# An antibody on a cupin barrel: one site, read substitution by substitution

Trp24 is the most distinctive residue of this site: a large, flat aromatic side chain on a strand of the target, with Thr23 and Thr25 on either side. Around it lie greasy Phe22 and Ile92, aromatic Tyr32, and several charged residues, including Arg6, Arg27, Lys47 and Glu94. A binder here has to satisfy both greasy and charged neighbors.

The target is a Cupin 2 conserved barrel domain-containing protein from Aureobasidium, and the sequence may be one domain of it. The binder is an antibody Fv, made of a heavy and a light variable domain. No binding was measured for this document: the structures and the outcomes are all computed.

Target sequence: MAPKSRKEAEAEVRGWGFSHVFTWTDRPNAHYPPHTHAGVTTHLVLKGSLTLTYPDDPDPRKEQCHVGDRFDVDANKCHEVWIGPEGCTYVIGE

Starting design, heavy then light: VH: QVQLQESGPGLVKPSETLSLTCAVSGHSFSSADEWGWIRQPPGRGLEWIGSIQDGGNTYTNPSLKSRATISVDTSKNQFSLKLNSVTAADTAVYYCARLATPPDRRDYWGQGTLVTVSS VL: DIQLTQSPSFLSASVGDRVTIICRASQGIDSSVAWYQQKPGKAPKLLIYAIDNLASGVPSRFSGSGSGTEFTLTISSLQPEDFATYYCQQSDDSSITFGQGTKVEIK

The two are predicted to dock like this:
């Protein structure tokens, strides 16, 4: 299928029920150390890739996300992210 | 809240190294923040020099990459700029900043410090 | 490296006017366009991030729009405190680039 535009992807994420929606582009190999957010967040990958882990889980595993993948992070869930070597553009919903 | 303060010499001689330090308070370097150096020649526009993220990744303006080094000292909660081989063209107000990121979409800037390159 | 060119470089307008500043990029930008305001003697301040998102505490008369290679900052009703220089900025690639700035003066 053809790639979604930024506006189409943001509309899709709003349709999932998130009221604050924006698109972000991270640089190649950026690293987000373990952190939390107070509310549930969603992420929809538009370009590039990232790797996600939940370091506080009993047996943490790394999960790769590519174009079209969605991942949600529960409120106050500790997570860690590595941005792929080509960077990553993704829509955030909060 | 987060506060940034530039420090370093206000006068640097041509061909020498410009050295600046940014002291950060109200925040630790444990997050995925981007810490940058931006300069502005008097009466002119903004020029990004480079940035460092807490994971140690650095990004530098290609036009300055041969001369600029950005580093972080997490034990002192500081990050620094060294710019080698300066000329009068490097005279500018130098700002340190914490740039907006997805977790915190606010920016924080130091007040800026003028560095004059003159004999 | 993505180059940004703002137009106009200078404008003079009256309180209450609608002001539009254009930022043109040398390459397409997907998402990471920001707008900054800088008043004389002060550090820049973020107004708009991610093309069209208002930064915290910024009055709603400011808005952003655009896609591809053309992006705009709009002030719907210019106020006396809005005289400043405005910069667009991109961070879609590994570099950060600013436009040359647009100085807005109140008539």
């Amino acid at each position: 299928m053809a790639p979604k535009s930024r506006k189409e992807a943001e509309a899709e994420v709003r349709g999932w029920g998130f009221s604050h929606v924006f698109t972000w582009t991270d640089r190649p190999n950026a690293h987000y150390p373990p952190h939390t957010h107070a509310g549930v967040t969603t992420h929809l990958v538009l370009k590039g890739s990232l790797t996600l882990t939940y370091p506080d889980d009993p047996d943490p595993r790394k999960e790769q996300c590519h174009v079209g993948d969605r991942f949600d992070v529960d409120a106050n869930k500790c997570h860690e992210v590595w941005i792929g070597p080509e960077g990553c553009t993704y829509v955030i919903g909060e | 809240q987060v506060q940034l303060q530039e420090s370093g010499p206000g006068l640097v001689k041509p061909s020498e190294t410009l050295s600046l330090t940014c002291a950060v308070s109200g925040h630790s370097f444990s997050s995925a923040d981007e810490w940058g150096w931006i300069r502005q020649p008097p009466g002119r526009g903004l020029e990004w020099i480079g940035s460092i993220q807490d994971g140690g990744n650095t990004y530098t303006n290609p036009s300055l990459k041969s001369r600029a080094t950005i580093s972080v000292d997490t034990s002192k909660n500081q990050f620094s700029l060294k710019l080698n081989s300066v000329t009068a063209a490097d005279t500018a107000v130098y700002y340190c900043a914490r740039l907006a990121t997805p977790p915190d979409r606010r920016d924080y800037w130091g007040q800026g410090t003028l560095v004059t390159v003159s004999s | 490296d993505i180059q940004l060119t703002q137009s106009p470089s200078f404008l003079s307008a009256s309180v209450g006017d609608r002001v539009t500043i254009i930022c043109r990029a040398s390459q397409g930008i997907d998402s990471s366009v920001a707008w900054y305001q800088q008043k004389p003697g002060k550090a820049p301040k973020l107004l708009i991030y991610a093309i069209d998102n208002l930064a915290s505490g910024v009055p709603s008369r400011f808005s952003g729009s655009g896609s591809g290679t053309e992006f705009t900052l709009t002030i719907s009703s210019l106020q006396p405190e809005d005289f400043a220089t405005y910069y667009c900025q991109q961070s879609d690639d590994s570099s950060i680039t600013f436009g040359q700035g647009t100085k807005v003066e109140i008539k």

Residues are numbered sequentially along each chain, not by an antibody scheme. In the starting model, heavy Glu34 forms a salt bridge with target Arg27, and heavy Arg105 forms one with target Glu94. Light Asp30 pairs with target Lys47, and light Asp52 with target Arg6. Heavy Pro102 sits against target Trp24, Tyr32 and Ile92. Each mutant below is compared with the running best, which at first is the starting design.

## 1. Light position 51

Q: Light Ile51 is in CDR-L2. What does the substitution I51K do?

A: The mutant is predicted to bind much more weakly, so the starting design remains the running best. Ile51 rests its greasy side chain on target Arg6. Lys51 instead places a positive charge near that positive arginine, and repulsion between them probably explains much of the loss. The mutant also relieves a strained approach between light Asp52 and target Glu10, both negative, but this doesn't rescue it.

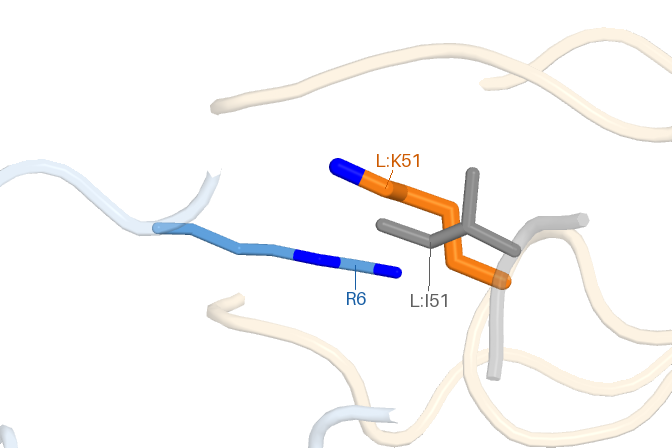
Light I51K, with the old side chain in gray, the new one in orange and target Arg6 in blue. These views use one predicted model apiece and draw its polar contacts as dashes; some don't hold up in repeat predictions, and the text doesn't count them.

## 2. Heavy position 32

Q: Heavy Ala32 is in CDR-H1. What happens with A32G, which removes its only side-chain carbon?

A: This mutant is a better predicted binder and becomes the running best. Ala32 packs against target Tyr32, whereas Gly32 makes only slight contact with target His31, Tyr32 and Pro33. Elsewhere, the side chain of heavy Gln53 now hydrogen-bonds to the backbone of target His31. That new bond may outweigh the lost packing, though the model doesn't prove it.

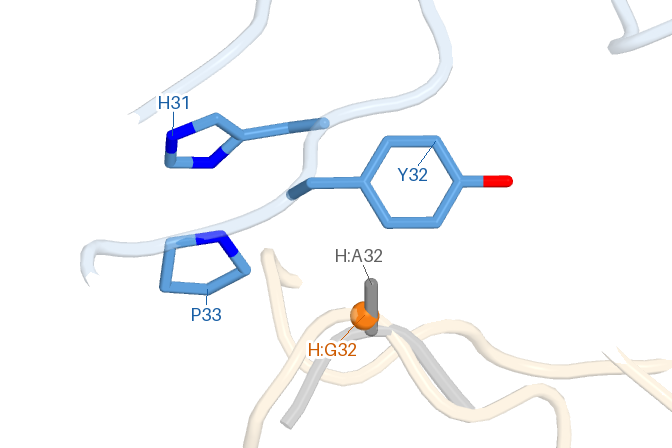
Heavy A32G beside target His31, Tyr32 and Pro33.

## 3. Light position 93

Q: Light Asp93 is in CDR-L3. Does D93N, which removes a negative charge, change the prediction?

A: Hardly: the mutant ranks about level with the running best, which is kept. Both Asp93 and Asn93 make only marginal contact with target Arg27. The aspartate forms no salt bridge there, so there is probably little for the substitution to lose.

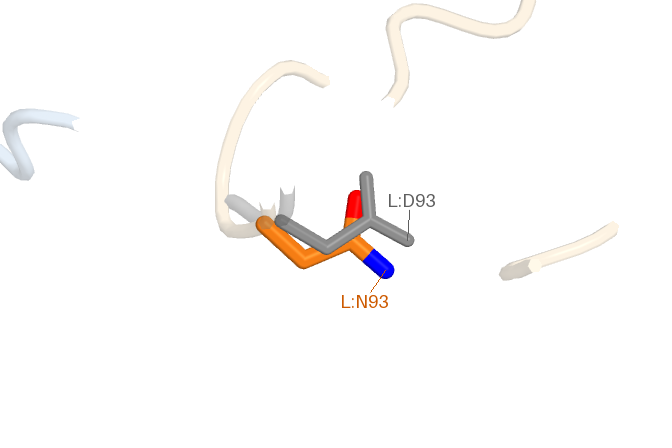
Light D93N, where no target residue is close enough to be drawn.

## 4. Light position 32

Q: Light Ser32 is in CDR-L1, near the central strand. What does S32N do?

A: The substitution is predicted to stabilize the complex, and the mutant becomes the running best. The side chain of Ser32 hydrogen-bonds to the backbone of target Thr25. Asn32 keeps that bond and also packs against target Trp24 and Thr25. A longer side chain that is still polar and uncharged probably suits this spot because it can do both jobs. Some contacts from heavy Gln53 and Asn57 disappear, while heavy Thr101 and light Ser31 now touch Trp24.

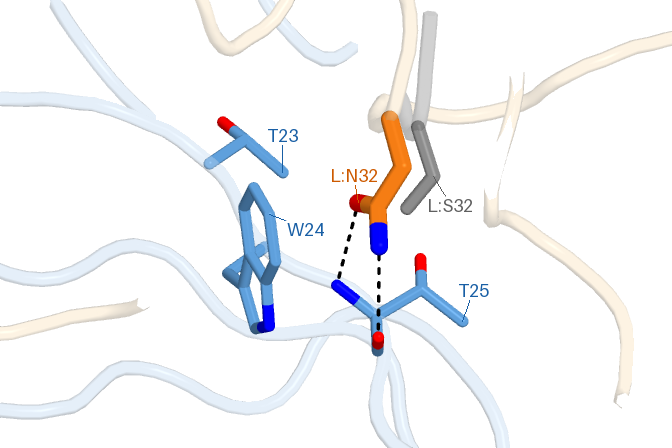
Light S32N beside target Thr23, Trp24 and Thr25.

## 5. Heavy position 54

Q: Heavy Asp54 is in CDR-H2. What follows from D54N?

A: No real change is predicted, and the running best stays as it was. Asp54 has no lasting contact with the target, and Asn54 only grazes target His31 and Pro33. Heavy Ser31 gains a hydrogen bond to the backbone of target Pro33, without a visible benefit. The position probably sits too far out to matter much.

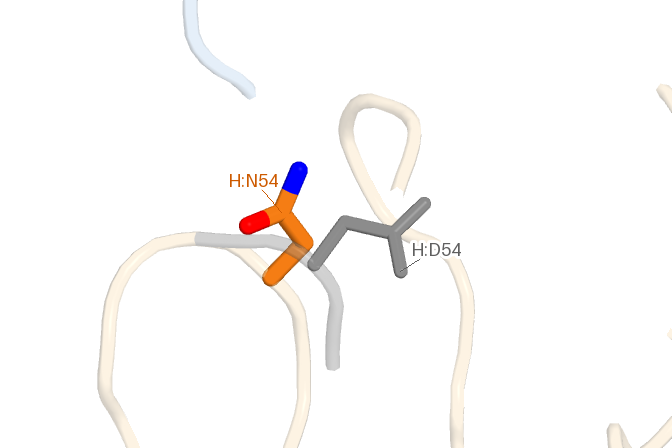
Heavy D54N, where no target residue is close enough to be drawn.

## 6. Light position 32 again

Q: Light Asn32 now packs on target Trp24 and Thr25. What does N32E do by adding length and a negative charge?

A: The mutant is expected to be a far weaker binder, so Asn32 stays. The contacts alone don't explain this, because Glu32 still packs on target Trp24 and Thr25 and still hydrogen-bonds to the Thr25 backbone. A likely reason is the charge itself, which has no positive partner here to repay the cost of burying it.

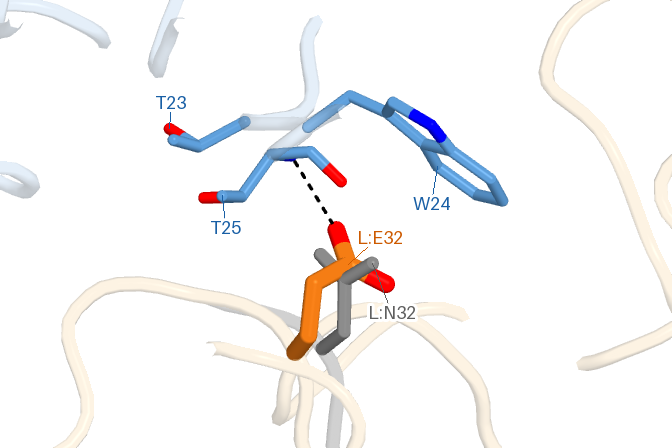
Light N32E beside target Thr23, Trp24 and Thr25.

## 7. Light position 31

Q: Light Ser31 is next door in CDR-L1. What does S31T do by adding one methyl group?

A: The mutant ranks worse, and the running best is unchanged. Ser31 packs on target Thr23 and Trp24 and hydrogen-bonds to both the side chain and the backbone of target Thr25. Thr31 keeps all of this. The losses are elsewhere: the backbone of light Gly66 no longer hydrogen-bonds to target Arg6, and heavy Thr101 leaves Trp24. Perhaps the extra bulk is poorly tolerated in a snug place.

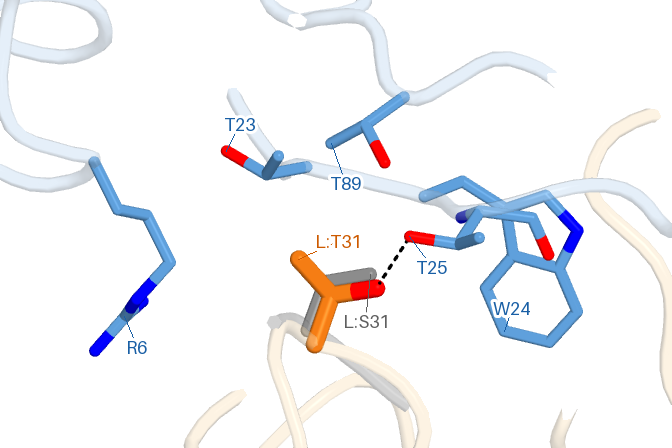
Light S31T beside target Arg6, Thr23, Trp24, Thr25 and Thr89.

## 8. Light positions 31 and 96

Q: Two light-chain substitutions come together: S31G in CDR-L1 and I96V in CDR-L3. What is their joint effect?

A: Together they give a poorer predicted binder, and neither is carried forward. Gly31 has no side chain, so the hydrogen bonds to target Thr25 and the packing on Trp24 vanish, leaving light touches on Thr23 and Thr25. At position 96, both Ile and Val only graze target Arg27. The lost contacts at position 31 offer a plausible reason, but the pair was not tested apart.

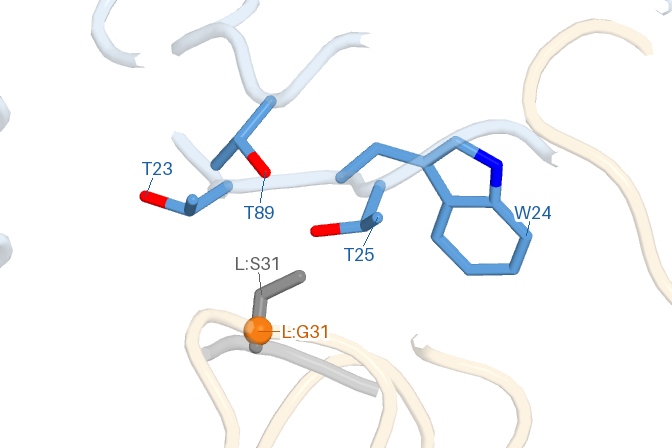
Light S31G beside target Thr23, Trp24, Thr25 and Thr89.

## 9. Heavy positions 101 and 102

Q: Two neighbors in CDR-H3 change together, T101L and P102I. How does the mutant compare?

A: It ranks about the same, so the running best keeps Thr101 and Pro102. Leu101 still packs on target Trp24, as Thr101 did. Pro102 touches target Phe22, Trp24 and Ile92, while Ile102 moves its contact to Tyr32. One greasy contact seems to be traded for another, and any opposing effects of the two substitutions can't be separated.

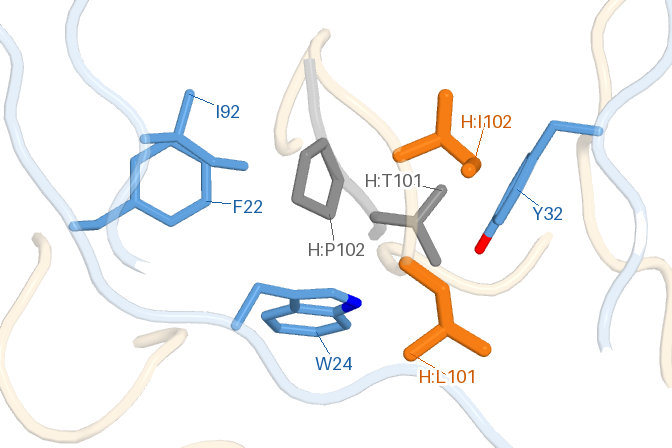
Heavy T101L and P102I beside target Phe22, Trp24, Tyr32 and Ile92.

## 10. Light position 32, a large aromatic

Q: What does N32W do, setting a tryptophan against target Trp24?

A: It is predicted to destabilize the complex severely, and Asn32 is kept. Trp32 does pack on target Trp24, but it loses the packing on Thr25 and the hydrogen bond to the Thr25 backbone. The salt bridge between light Asp30 and target Lys47 also goes. The side chain is probably too large for this spot, and new bonds from light Ser91 and Asp92 to target Arg27 don't compensate.

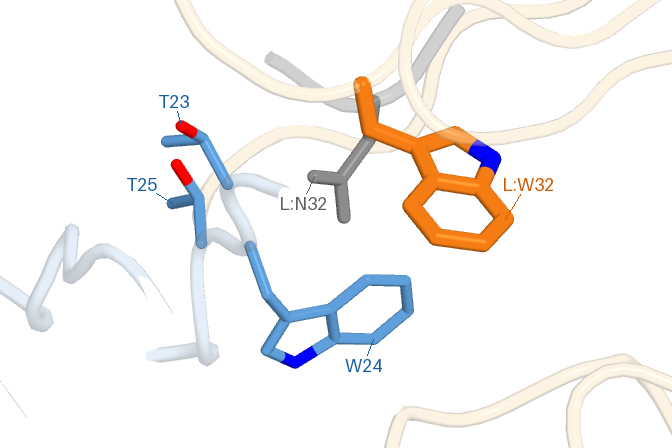
Light N32W beside target Thr23, Trp24 and Thr25.

## 11. Heavy position 103 and light position 94

Q: One substitution falls in each chain's third loop: heavy P103I and light S94T. What do they do together?

A: The double mutant is predicted to bind more tightly and becomes the running best. Heavy Pro103 packs only on target His37, whereas Ile103 reaches Tyr32, His35 and His37. Light position 94 keeps its backbone hydrogen bond to target Arg27, and the Thr94 side chain also packs on that arginine. Larger greasy surface at both places may help, but the gain belongs to the pair and can't be divided.

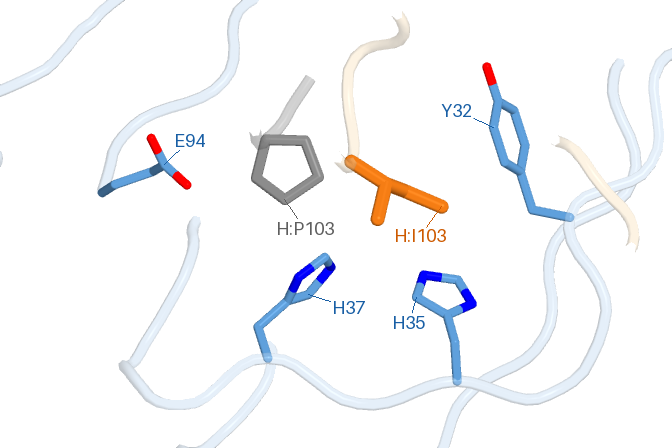
Heavy P103I beside target Tyr32, His35, His37 and Glu94.

## 12. Heavy positions 32 and 103

Q: G32A restores the original alanine while I103Y adds an aromatic ring with a hydroxyl. Where does this double mutant land?

A: Level with the running best, by prediction, so Gly32 and Ile103 stay. Ala32 packs on target Tyr32 again. Tyr103 gives up Tyr32 and His35 but holds His37 and gains a hydrogen bond to target His43. New and lost contacts may roughly balance, though the separate effects remain unknown.

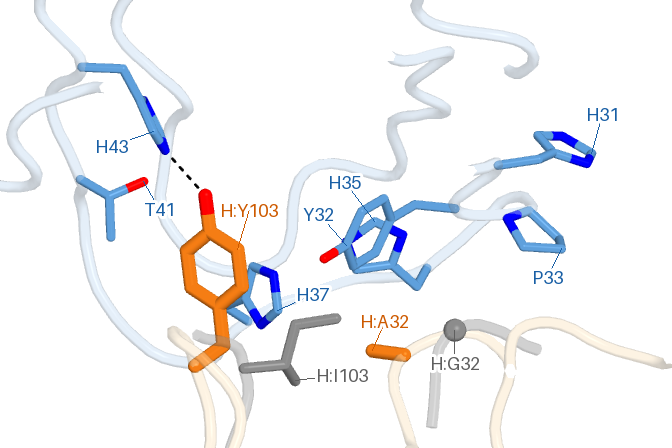
Heavy G32A and I103Y beside target His31, Tyr32, Pro33, His35, His37, Thr41 and His43.

## 13. Heavy position 30 and light position 94

Q: Heavy S30Y, in CDR-H1, is paired with light T94D, in CDR-L3. What is the result?

A: No clear difference is predicted, and neither substitution is kept. Heavy Ser30 has no steady contact, while Tyr30 packs on target Pro33 and His35 and hydrogen-bonds to both. Light Asp94 keeps the backbone bond to target Arg27 but loses the side-chain packing. The contacts don't show why so many additions at position 30 bring no gain.

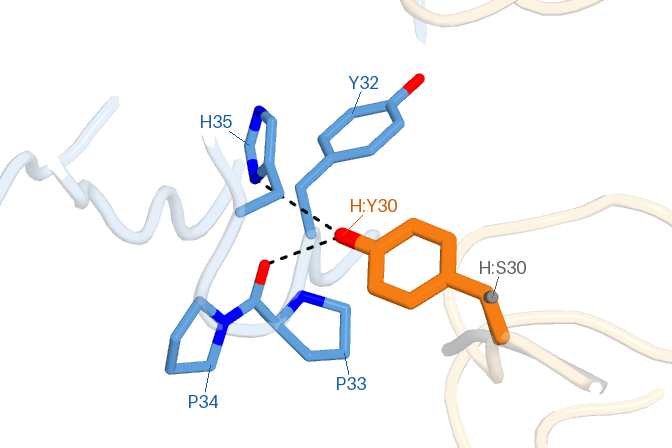
Heavy S30Y beside target Tyr32, Pro33, Pro34 and His35.

## 14. Light position 32, a smaller aromatic

Q: What does N32Y do, with a ring smaller than tryptophan's and a polar hydroxyl?

A: The mutant is a poorer predicted binder, so Asn32 remains. Tyr32 packs on target Trp24 but, like Trp32 before it, loses both the packing on Thr25 and the hydrogen bond to its backbone. The salt bridge from light Asp30 to target Lys47 is lost as well. Excess size is again the likely problem.

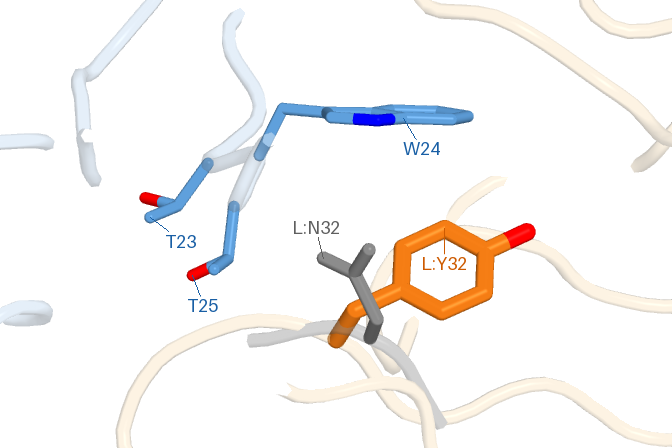
Light N32Y beside target Thr23, Trp24 and Thr25.

## 15. Light position 94 alone

Q: Light T94D is now tried by itself. Does a negative charge near target Arg27 matter?

A: Not noticeably; the mutant ranks on a par with the running best, which keeps Thr94. Asp94 retains the backbone hydrogen bond to Arg27 and loses the side-chain packing, but the model shows no salt bridge. Attraction between opposite charges may offset the lost packing.

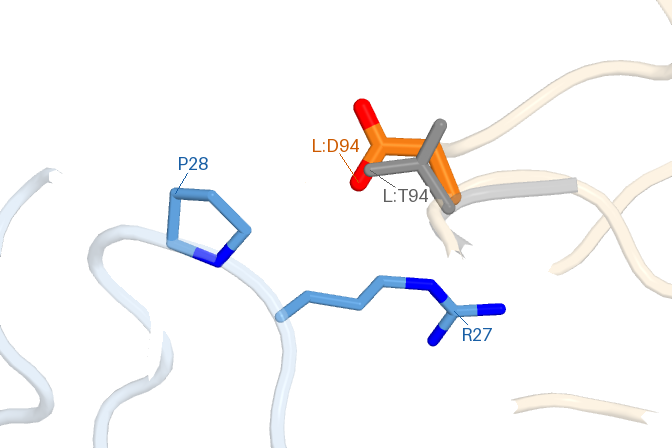
Light T94D beside target Arg27 and Pro28.

## 16. Light position 31, a long positive side chain

Q: What does S31R do at the small serine of CDR-L1?

A: It is expected to be a much weaker binder, and Ser31 stays. Arg31 barely brushes target Thr25, so both hydrogen bonds there and the packing on Thr23 and Trp24 are gone. Light Asp92 and Thr94 also lose their packing on Thr25 and Arg27. A side chain this long and charged is probably too big for the space serine fills.

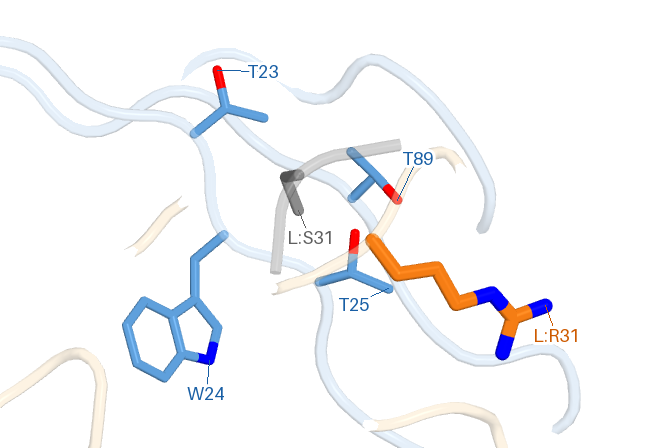
Light S31R beside target Thr23, Trp24, Thr25 and Thr89.

## 17. Light position 31, a negative side chain

Q: What does S31E do, with target Arg6 within reach?

A: The mutant ranks worse, and the running best is retained. Glu31 does form a salt bridge with target Arg6 and packs on Arg6 and Thr23. In exchange it loses Trp24 and both hydrogen bonds to Thr25. The new charge pair probably doesn't repay those losses.

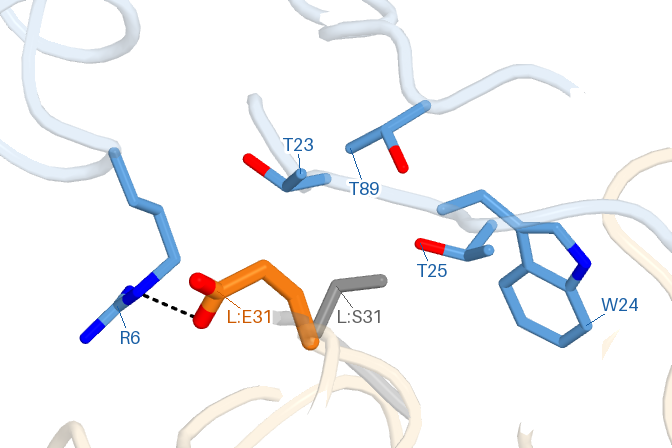
Light S31E beside target Arg6, Thr23, Trp24, Thr25 and Thr89.

## 18. Heavy position 103, an aromatic ring

Q: What does I103F do in CDR-H3?

A: Its predicted binding is about equal, so Ile103 is kept. Phe103 packs on the same target residues as Ile103: Tyr32, His35 and His37. Either greasy side chain seems able to cover this patch.

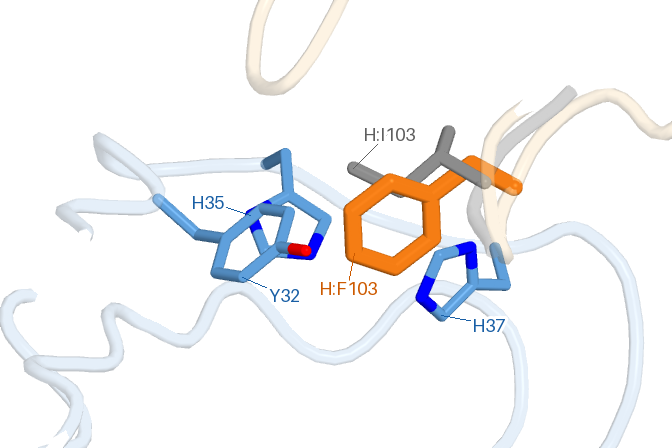
Heavy I103F beside target Tyr32, His35 and His37.

## The overall best

The overall best is the mutant from section 11. It carries heavy A32G and P103I with light S32N and S94T, and it ranks far better than the starting design by prediction.

Final design, heavy then light: VH: QVQLQESGPGLVKPSETLSLTCAVSGHSFSSGDEWGWIRQPPGRGLEWIGSIQDGGNTYTNPSLKSRATISVDTSKNQFSLKLNSVTAADTAVYYCARLATPIDRRDYWGQGTLVTVSS VL: DIQLTQSPSFLSASVGDRVTIICRASQGIDSNVAWYQQKPGKAPKLLIYAIDNLASGVPSRFSGSGSGTEFTLTISSLQPEDFATYYCQQSDDTSITFGQGTKVEIK

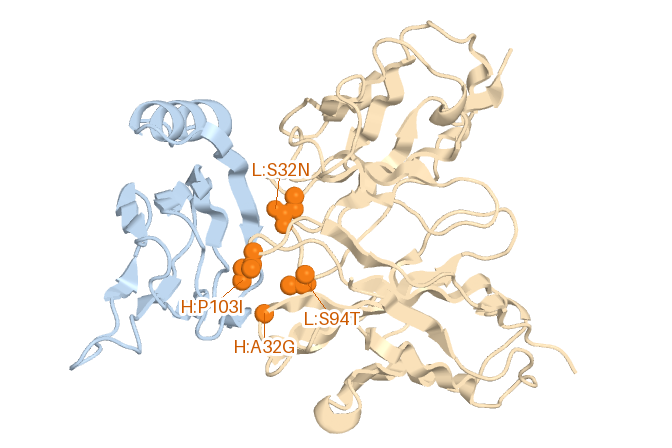
The whole final complex, with the target in pale blue, the binder in pale orange and the side chains that differ from the start as orange spheres.

## What this target wants from a binder

The predictions favor a close polar fit around target Trp24 and Thr25. Light position 32 wants a medium, uncharged polar side chain: asparagine beats serine, while glutamate, tryptophan and tyrosine all fall behind. Light position 31 wants serine. Threonine, arginine and glutamate each rank worse there, and so does glycine, though it was tested only alongside I96V.

Light position 51 favors a greasy residue over a lysine facing target Arg6. Heavy position 103 accepts isoleucine or phenylalanine over Tyr32, His35 and His37, and tyrosine held level when paired with G32A. The step from proline to isoleucine came with light S94T, so its own value is uncertain. At light position 94, threonine and aspartate look interchangeable.

Heavy position 32 did better with glycine than alanine in the first comparison, but alanine's return beside I103Y cost nothing visible, so that preference is tentative. The salt bridges made by heavy Glu34 and Arg105 and by light Asp30 and Asp52 persist in the final model. They look worth keeping, although no mutant tested them directly.

The main things to avoid are bulk or unpaired charge in the light chain beside Trp24 and Thr25, and positive charge beside Arg6. A new contact is not enough by itself: several mutants gained one and still ranked no better.